# Mutating a minibinder against 6-carboxy-5,6,7,8-tetrahydropterin synthase

Target, bacterial 6-carboxy-5,6,7,8-tetrahydropterin synthase: MDSVAMMQDHRPVRIVHRDVYRSTKTYDFTEGLSCCFRQWRATHSHCSLVHGYALSFKFVFATHELDERNWCFDFGGMKEIKTWLKHMFDHTMIVASDDPHLDAFQGLADKGLVDLRIMPAVGCEATARYTFDHVAAWLANQIGERVWLESVEVREHDGNSAIFERRQG

Starting binder: MREYEPIIFKKGDTRYIIQIIIEEDEKGNKTIHIFLTIYKDGKVIFNISVYKYKDGKLIKKYKN

Folding the sequences together gives this model.
């Protein structure tokens, strides 16, 4: 260490290049995560009308160190996440909490015509972030810091997807 | 929109993940979203509560 200036927090700036293993898990459209929704603020678009997709979810997990079985993450442990995805997106109607017609959609649910789910926002990007936050919290609770969730991609169809990501800082 | 980190706790073999999101508009109206997920034996119990407040008073709630 150079003795000219020595402080507990003083460090030279450098770029650290560490190998990263990434493993992916996809729940594609064949999983039947079929839901309907509208983006109520998109008044100039057909997206403001109720429409539906079979959503696909792609998770990217990352680590610097494989476990004792040479795995990044044991996907057998994702049964809970699959169940959560089914609860949210399998034959459900997703409505934003600030949708001005939320009472009407609640009325449909009261009559047993829809299985209502309320989210803070609706759309691929919002779903990607919402899913990311939940799964990242779940993952940290499961295995601590060795593995992190790097991204979630939500795909509506072959032409449209959104990715929310968070790099380990 | 403001987000809080999920609150995670365990009791035995049950995990609870609670996410609270508070949204406030420019008029000071608040919407509080509470998302509760319970994991037990590979099963998920999921509940959503949405509370809308104006001037500190609850004006509407939704539960799912």

All structures and effects on binding here are computed predictions, not measurements.

## Y39F/I48V

The first template, meaning the best design so far, is the starting binder. Its Tyr39, on strand 4, lies against the target's Glu80, His134 and Trp138 and hydrogen-bonds to His134. Its Ile48 only grazes the target's Met88, Arg117 and Ile118.

Against the template, this mutant is predicted to bind far more weakly, and it has no reliable placement on the target. Phenylalanine lacks tyrosine's hydroxyl, so a lost hydrogen bond is a plausible cause, though I48V may contribute.

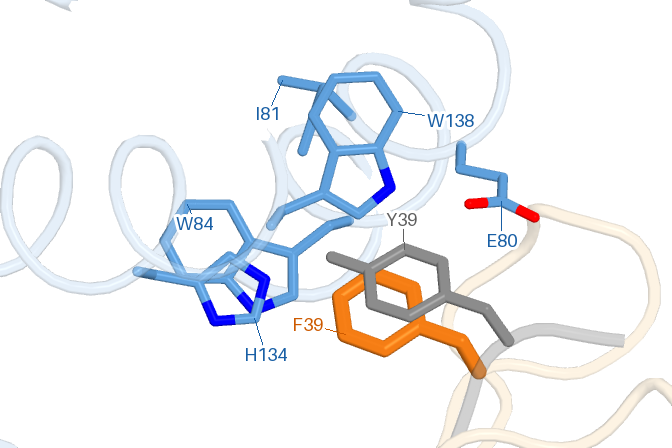
Y39F overlaid on the template's pose near Glu80, His134 and Trp138, with the old side chain gray, the new one orange and target residues blue. Here and below, any dashes link polar atoms that lie close in one sampled model; the text goes by what most predictions agree on, which may be fewer bonds.

## E3K/I18L/Y39M/K52E

Binder Glu3 forms a salt bridge with the target's Arg129 but sits near the like-charged Asp133. Binder Lys52 hydrogen-bonds to the backbone of target Ser97. Tyr39 is replaced again, as is Ile18, which has no lasting contact.

The predicted change in binding is a large decrease, with no dependable pose. Lysine could repel Arg129, glutamate cannot donate lysine's hydrogen bond, and methionine has neither ring nor hydroxyl. Any of these might be responsible.

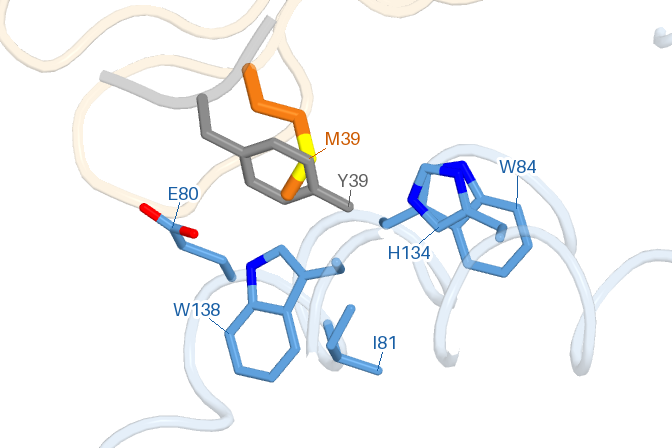
Y39M overlaid on the template's pose near target Glu80, Trp84, His134 and Trp138.

## I8V/K52R/K60N/K63E

Binder Ile8 rests against the target's Ala137 and Asn141, and Lys52 bonds to the Ser97 backbone. On strand 6, Lys60 pairs with target Asp103, while Lys63 just brushes Gln106.

Once these mutations are made, the binder is expected to grip far more loosely, and its position becomes uncertain. Strand 6 loses positive charge near Asp103, which may matter, but the four effects cannot be separated.

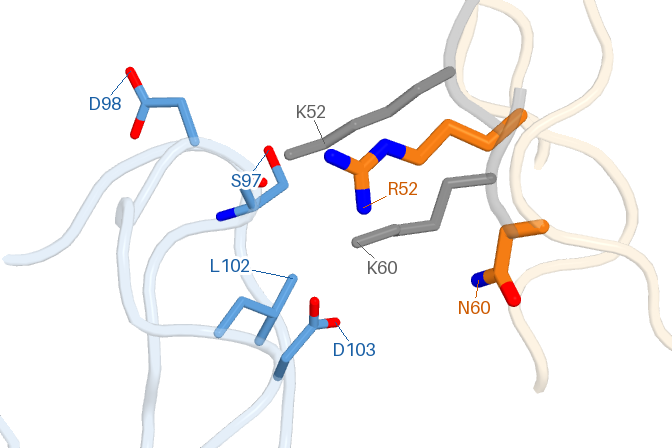
K52R and K60N overlaid on the template's pose near target Ser97, Asp98 and Asp103.

## K63M

Here binder Lys63, in marginal contact with target Gln106, changes alone.

Predicted binding deteriorates sharply, and no trustworthy pose emerges. So faint a contact does not explain so large an effect.

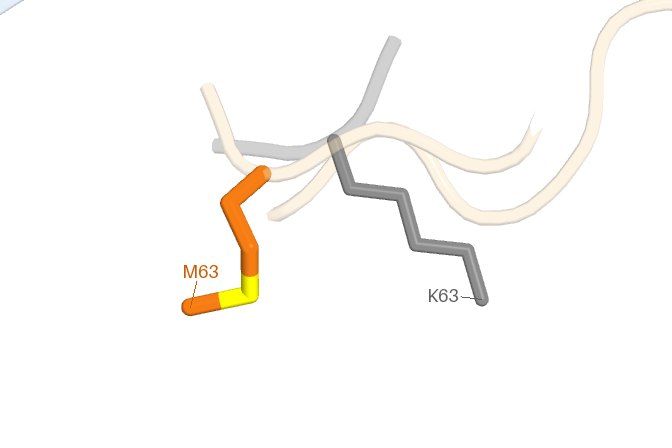
K63M overlaid on the template's pose, with no target residue close enough to draw.

## E3Y/Q19H

Binder Glu3, on strand 1, is attracted to the target's Arg129 but close to Asp133. Gln19, on strand 3, hardly reaches target Asp133 and His134.

Computed binding strength seems higher than the template's, and this mutant becomes the new template. Tyr3 lies against the target's Pro120 and Arg129. His19 meets Tyr130, Asp133 and His134, hydrogen-bonding to the last. The rings probably cover this surface better, and removing a negative charge near Asp133 may offset the lost salt bridge. Neither mutation can be credited alone.

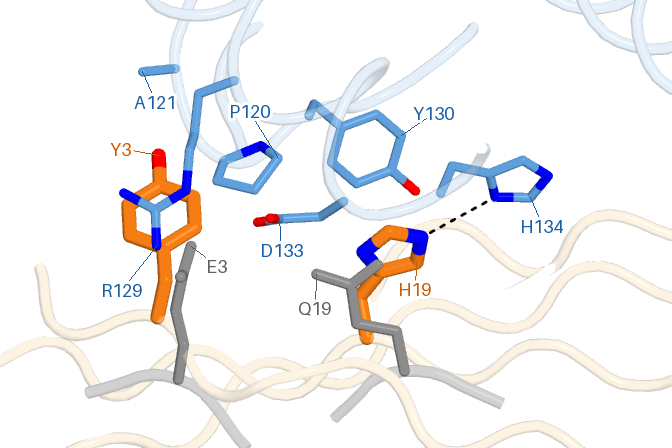
E3Y and Q19H with target Pro120, Arg129, Tyr130, Asp133 and His134.

## I8S/K10M

Both positions lie on the binder's strand 2. Ile8 sits by the target's Ala137 and Asn141, and Lys10 skims Asn141.

Compared with the template, the mutant is predicted to bind much more weakly and has no convincing pose. Small, polar serine probably cannot supply isoleucine's nonpolar surface, although K10M could share the blame.

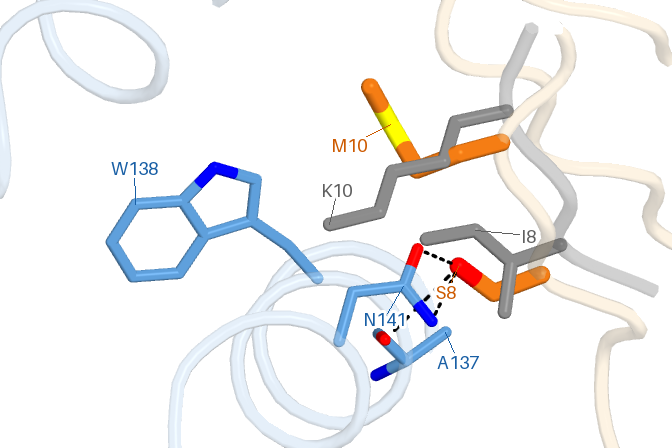
I8S and K10M near target Ala137, Trp138 and Asn141.

## I17L

Binder Ile17, on strand 3, nestles against the target's His134 and Trp138.

The computed effect on binding is a decrease. Leu17 only grazes His134, Ala137 and Trp138. Binder Met1, Tyr3 and Pro6 also lose contacts, while His33 and Phe35 gain some. Leucine branches farther from the backbone than isoleucine, and that shape seems to fit less well in this template.

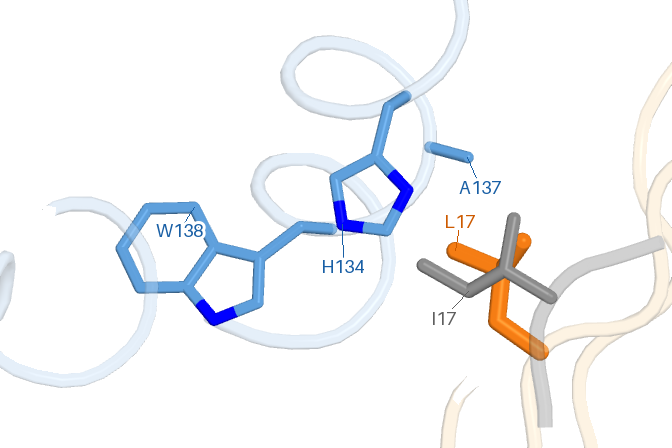
I17L beside target His134, Ala137 and Trp138.

## K63A

Binder Lys63, at the fringe of target Gln106, is cut back to alanine.

With this mutation, the binder is expected to hold the target far more loosely, with no settled pose. Both methionine and alanine remove a positive charge, which may be what counts, but the contacts offer no explanation.

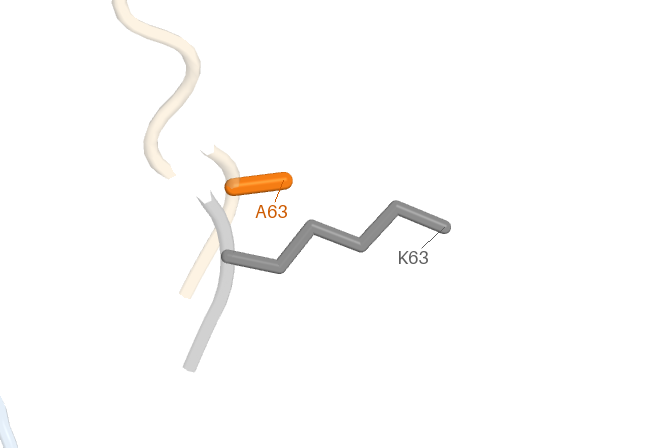
K63A, with no target residue near enough to show.

## I17V/Y39W/N47Q/K63M

Binder Ile17 contacts the target's His134 and Trp138. Tyr39 now lies against Glu80, Trp84 and His134, keeping its hydrogen bond. Asn47 makes no steady contact, and Lys63 brushes Gln106.

Modelled binding deteriorates greatly, and the mutant cannot be placed reliably. Valine may be too short and tryptophan too bulky. However, K63M alone gave a similar result in the starting binder, so this says little about the other mutations.

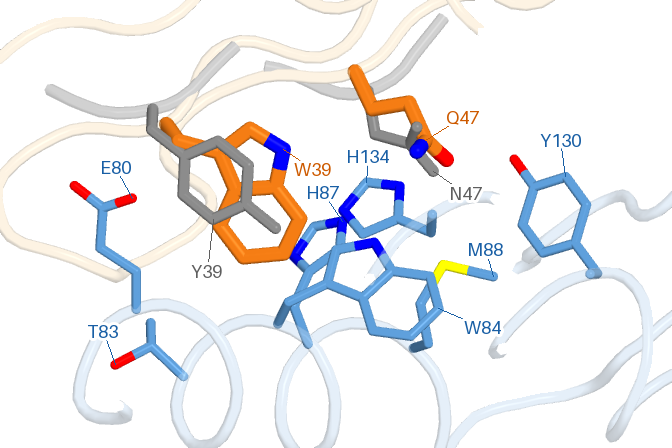
Y39W and N47Q overlaid on the template's pose near target Glu80, Trp84, His87 and His134.

## N47A/Y62F

Binder Asn47 has no regular partner on the target. Tyr62, on strand 6, lies among the target's Leu102, Asp103, Gln106 and Ile118 and hydrogen-bonds to Asp103.

Predicted binding strength seems far lower than the template's, and the pose is uncertain. Phenylalanine has no hydroxyl to offer Asp103. That is the likelier cause, though N47A is not ruled out.

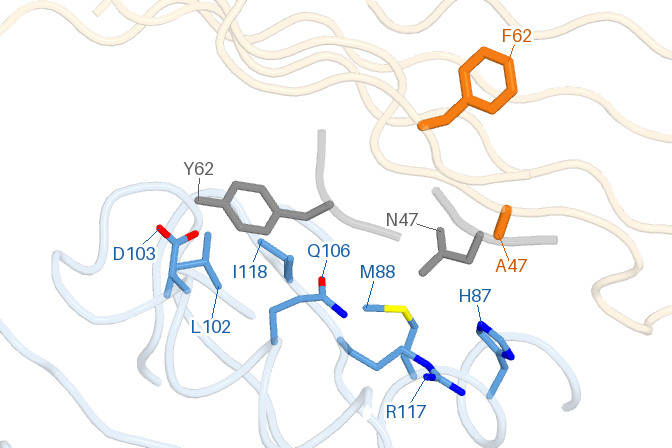
Y62F and N47A overlaid on the template's pose near target Leu102, Asp103, Gln106 and Ile118.

## I17E

Binder Ile17, against the rings of target His134 and Trp138, becomes glutamate.

Relative to the template, the mutant is predicted to bind far more weakly, with no credible pose. Burying a carboxylate here probably costs both hydration and nonpolar packing.

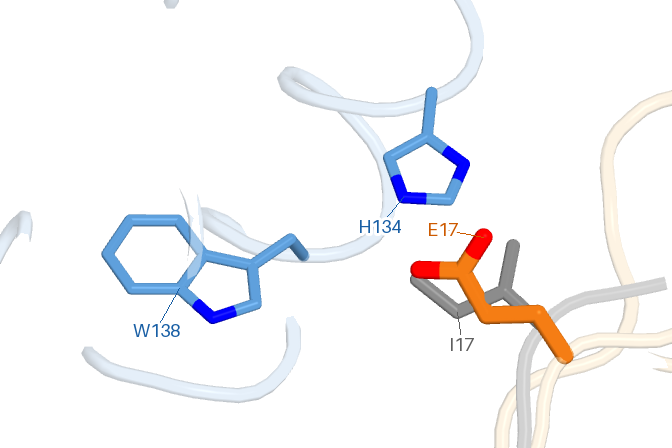
I17E overlaid on the template's pose beside target His134 and Trp138.

## I17L/H33N/D41H/I45E

Binder Ile17 contacts the target's His134 and Trp138, and His33, on strand 4, touches and hydrogen-bonds to Ser97. Neither Asp41, in a loop, nor Ile45, on strand 5, has a steady target contact.

The predicted change in binding is an increase, and all four mutations enter the template. Leu17 now sits properly against His134 and Trp138. Asn33 meets target Pro120, as do binder Met1 and Glu23, and Glu23 takes over hydrogen bonding to Ser97. His41 and Glu45 make no lasting contact.

Since I17L alone was unfavorable, its companions presumably compensate or change how leucine fits. The rearrangement around Ser97 and Pro120 is one candidate.

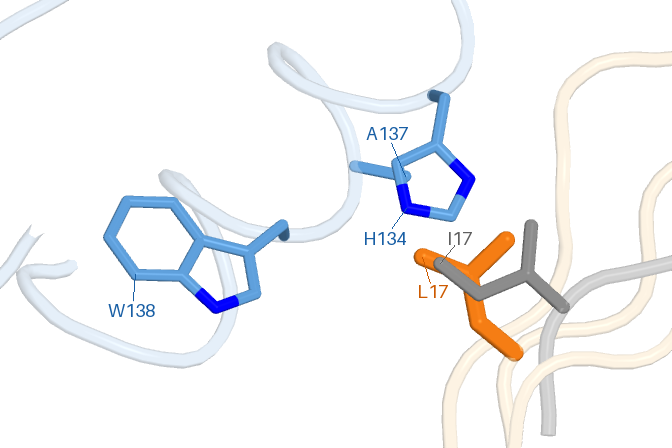
I17L in the combined mutant, with target His134, Ala137 and Trp138.

## M1Y/R15N

Binder Met1 leans on the target's Pro120. Arg15, on strand 3, forms a salt bridge with target Glu80 and a hydrogen bond with Gln142.

After these mutations, the binder is expected to grip more loosely than the template does. Tyr1 leaves Pro120 and only skims the target's Arg41, while Asn15 bonds to Asn141 instead. Short, neutral asparagine cannot replace the salt bridge, which probably hurts, but the lost Pro120 contact may too.

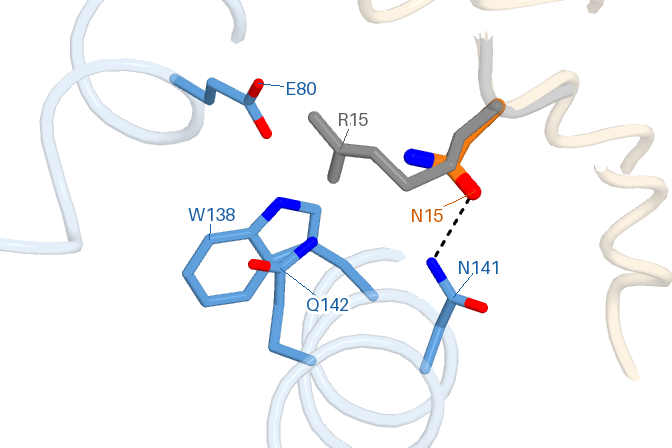
R15N with target Glu80, Trp138, Asn141 and Gln142.

## P6S/E23L

Binder Pro6, in a loop, rests against the target's Asp133 and Ala137. Glu23 hydrogen-bonds to Ser97 and touches Pro120, though it lies near the like-charged Asp98.

Computed binding deteriorates. Ser6 has no steady contact, and Leu23 keeps Pro120 but cannot bond to Ser97. Binder Met1, Tyr3 and Leu17 also lose contacts. These losses apparently outweigh relief of the repulsion and new contacts around target Ala137 and Asn141.

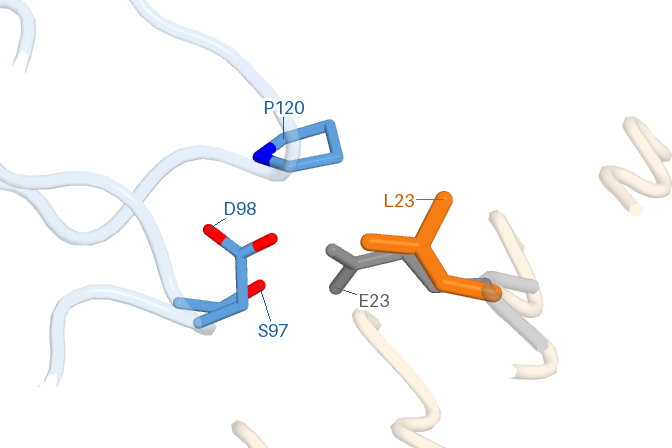
E23L with target Ser97, Asp98 and Pro120.

## H19N/I21E

On the binder's strand 3, His19 lies against the target's Tyr130 and Asp133, and Ile21 against Pro120.

Modelled binding strength seems far below the template's, and no reliable pose is found. Asparagine gives up the ring, and glutamate brings charge to a nonpolar proline. Either could disrupt the patch.

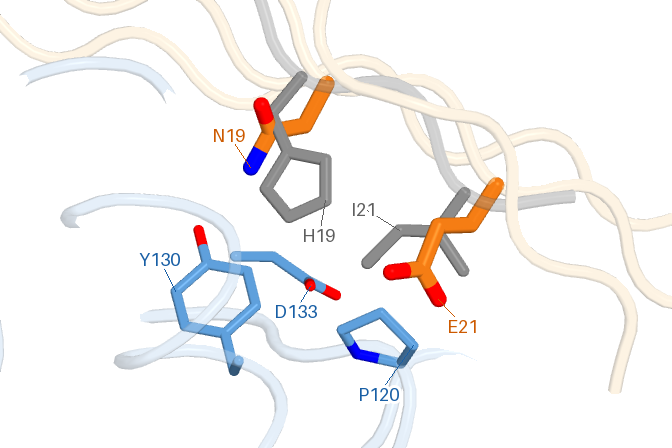
H19N and I21E overlaid on the template's pose near target Pro120, Tyr130 and Asp133.

## Y53F

Binder Tyr53, on strand 5, has no persistent contact with the target.

Versus the template, the mutant is predicted to bind more tightly, so it becomes the template. Phe53 also stays clear of the target. Elsewhere, binder Thr37 and Val44 gain contact with target Trp84, and the Val44 backbone hydrogen-bonds to His87. Binder Asn64 loses its bond to the Leu116 backbone. The effect is presumably indirect, perhaps through how the binder's sheet settles.

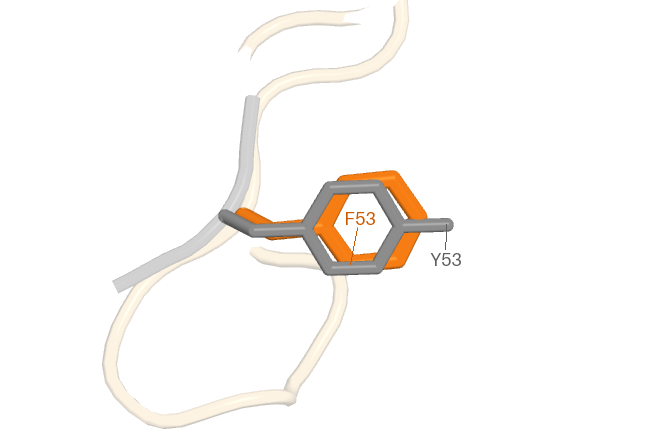
Y53F, with no target residue within drawing range.

## Y39F/F46L

Binder Tyr39 contacts the target's Glu80, His134 and Trp138 and hydrogen-bonds to His134. Phe46, on strand 5, lies against the helical residues Trp84, His87 and Met88 of the target.

The computed effect on binding is a large decrease, with no dependable pose. The hydroxyl at 39 is lost again, and leucine probably covers less of the helix than phenylalanine. Every Tyr39 replacement has fared badly, but always alongside other mutations.

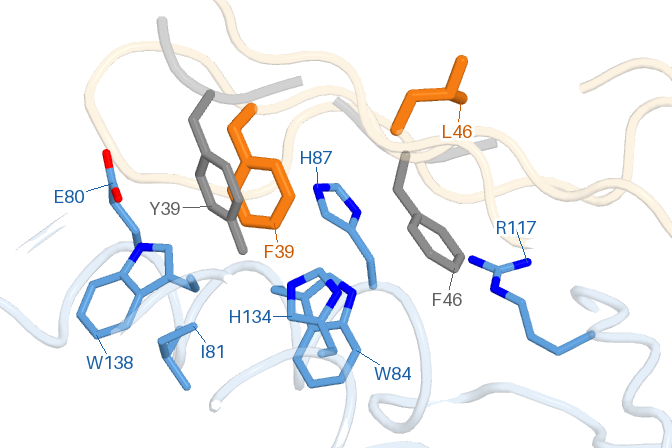
Y39F and F46L overlaid on the template's pose near target Glu80, Trp84, His87, His134 and Trp138.

## The final design

The best design is the Y53F mutant, which carries E3Y/I17L/Q19H/H33N/D41H/I45E/Y53F relative to the start. It is predicted to bind far better than the starting binder, and its interface is modelled with confidence.

Final binder: MRYYEPIIFKKGDTRYLIHIIIEEDEKGNKTINIFLTIYKHGKVEFNISVYKFKDGKLIKKYKN

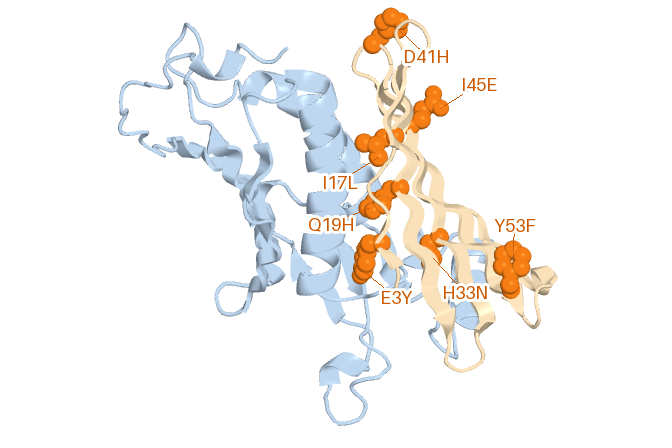
The final complex, with the target pale blue, the binder pale orange and side chains that differ from the start as orange spheres.

## What this target wants from a binder

The predictions favor a sheet that lays aromatic and nonpolar side chains against the target's helices. Binder Tyr39 and a branched nonpolar residue at 17 serve target His134 and Trp138, with the choice of leucine or isoleucine depending on context. Binder Phe46 covers Trp84, His87 and Met88, while Pro6 and Ile8 cover Ala137 and Asn141. Rings at binder positions 3 and 19 suit Arg129 and Tyr130, and Ile21 and Phe35 suit Pro120.

Around this core, the predictions favor matched polar partners: binder Arg15 for target Glu80, Lys60 and the Tyr62 hydroxyl for Asp103, and Glu23 and Lys52 for Ser97. Most of these preferences rest on modelled contacts and combined mutations, so they remain inferences.

The predictions argue against a negative charge at binder position 17 and, less directly, against one at 21 or removing the hydroxyls at 39 and 62. They also favor Phe53 and keeping Lys63, each tested alone, even though neither makes much contact with the target.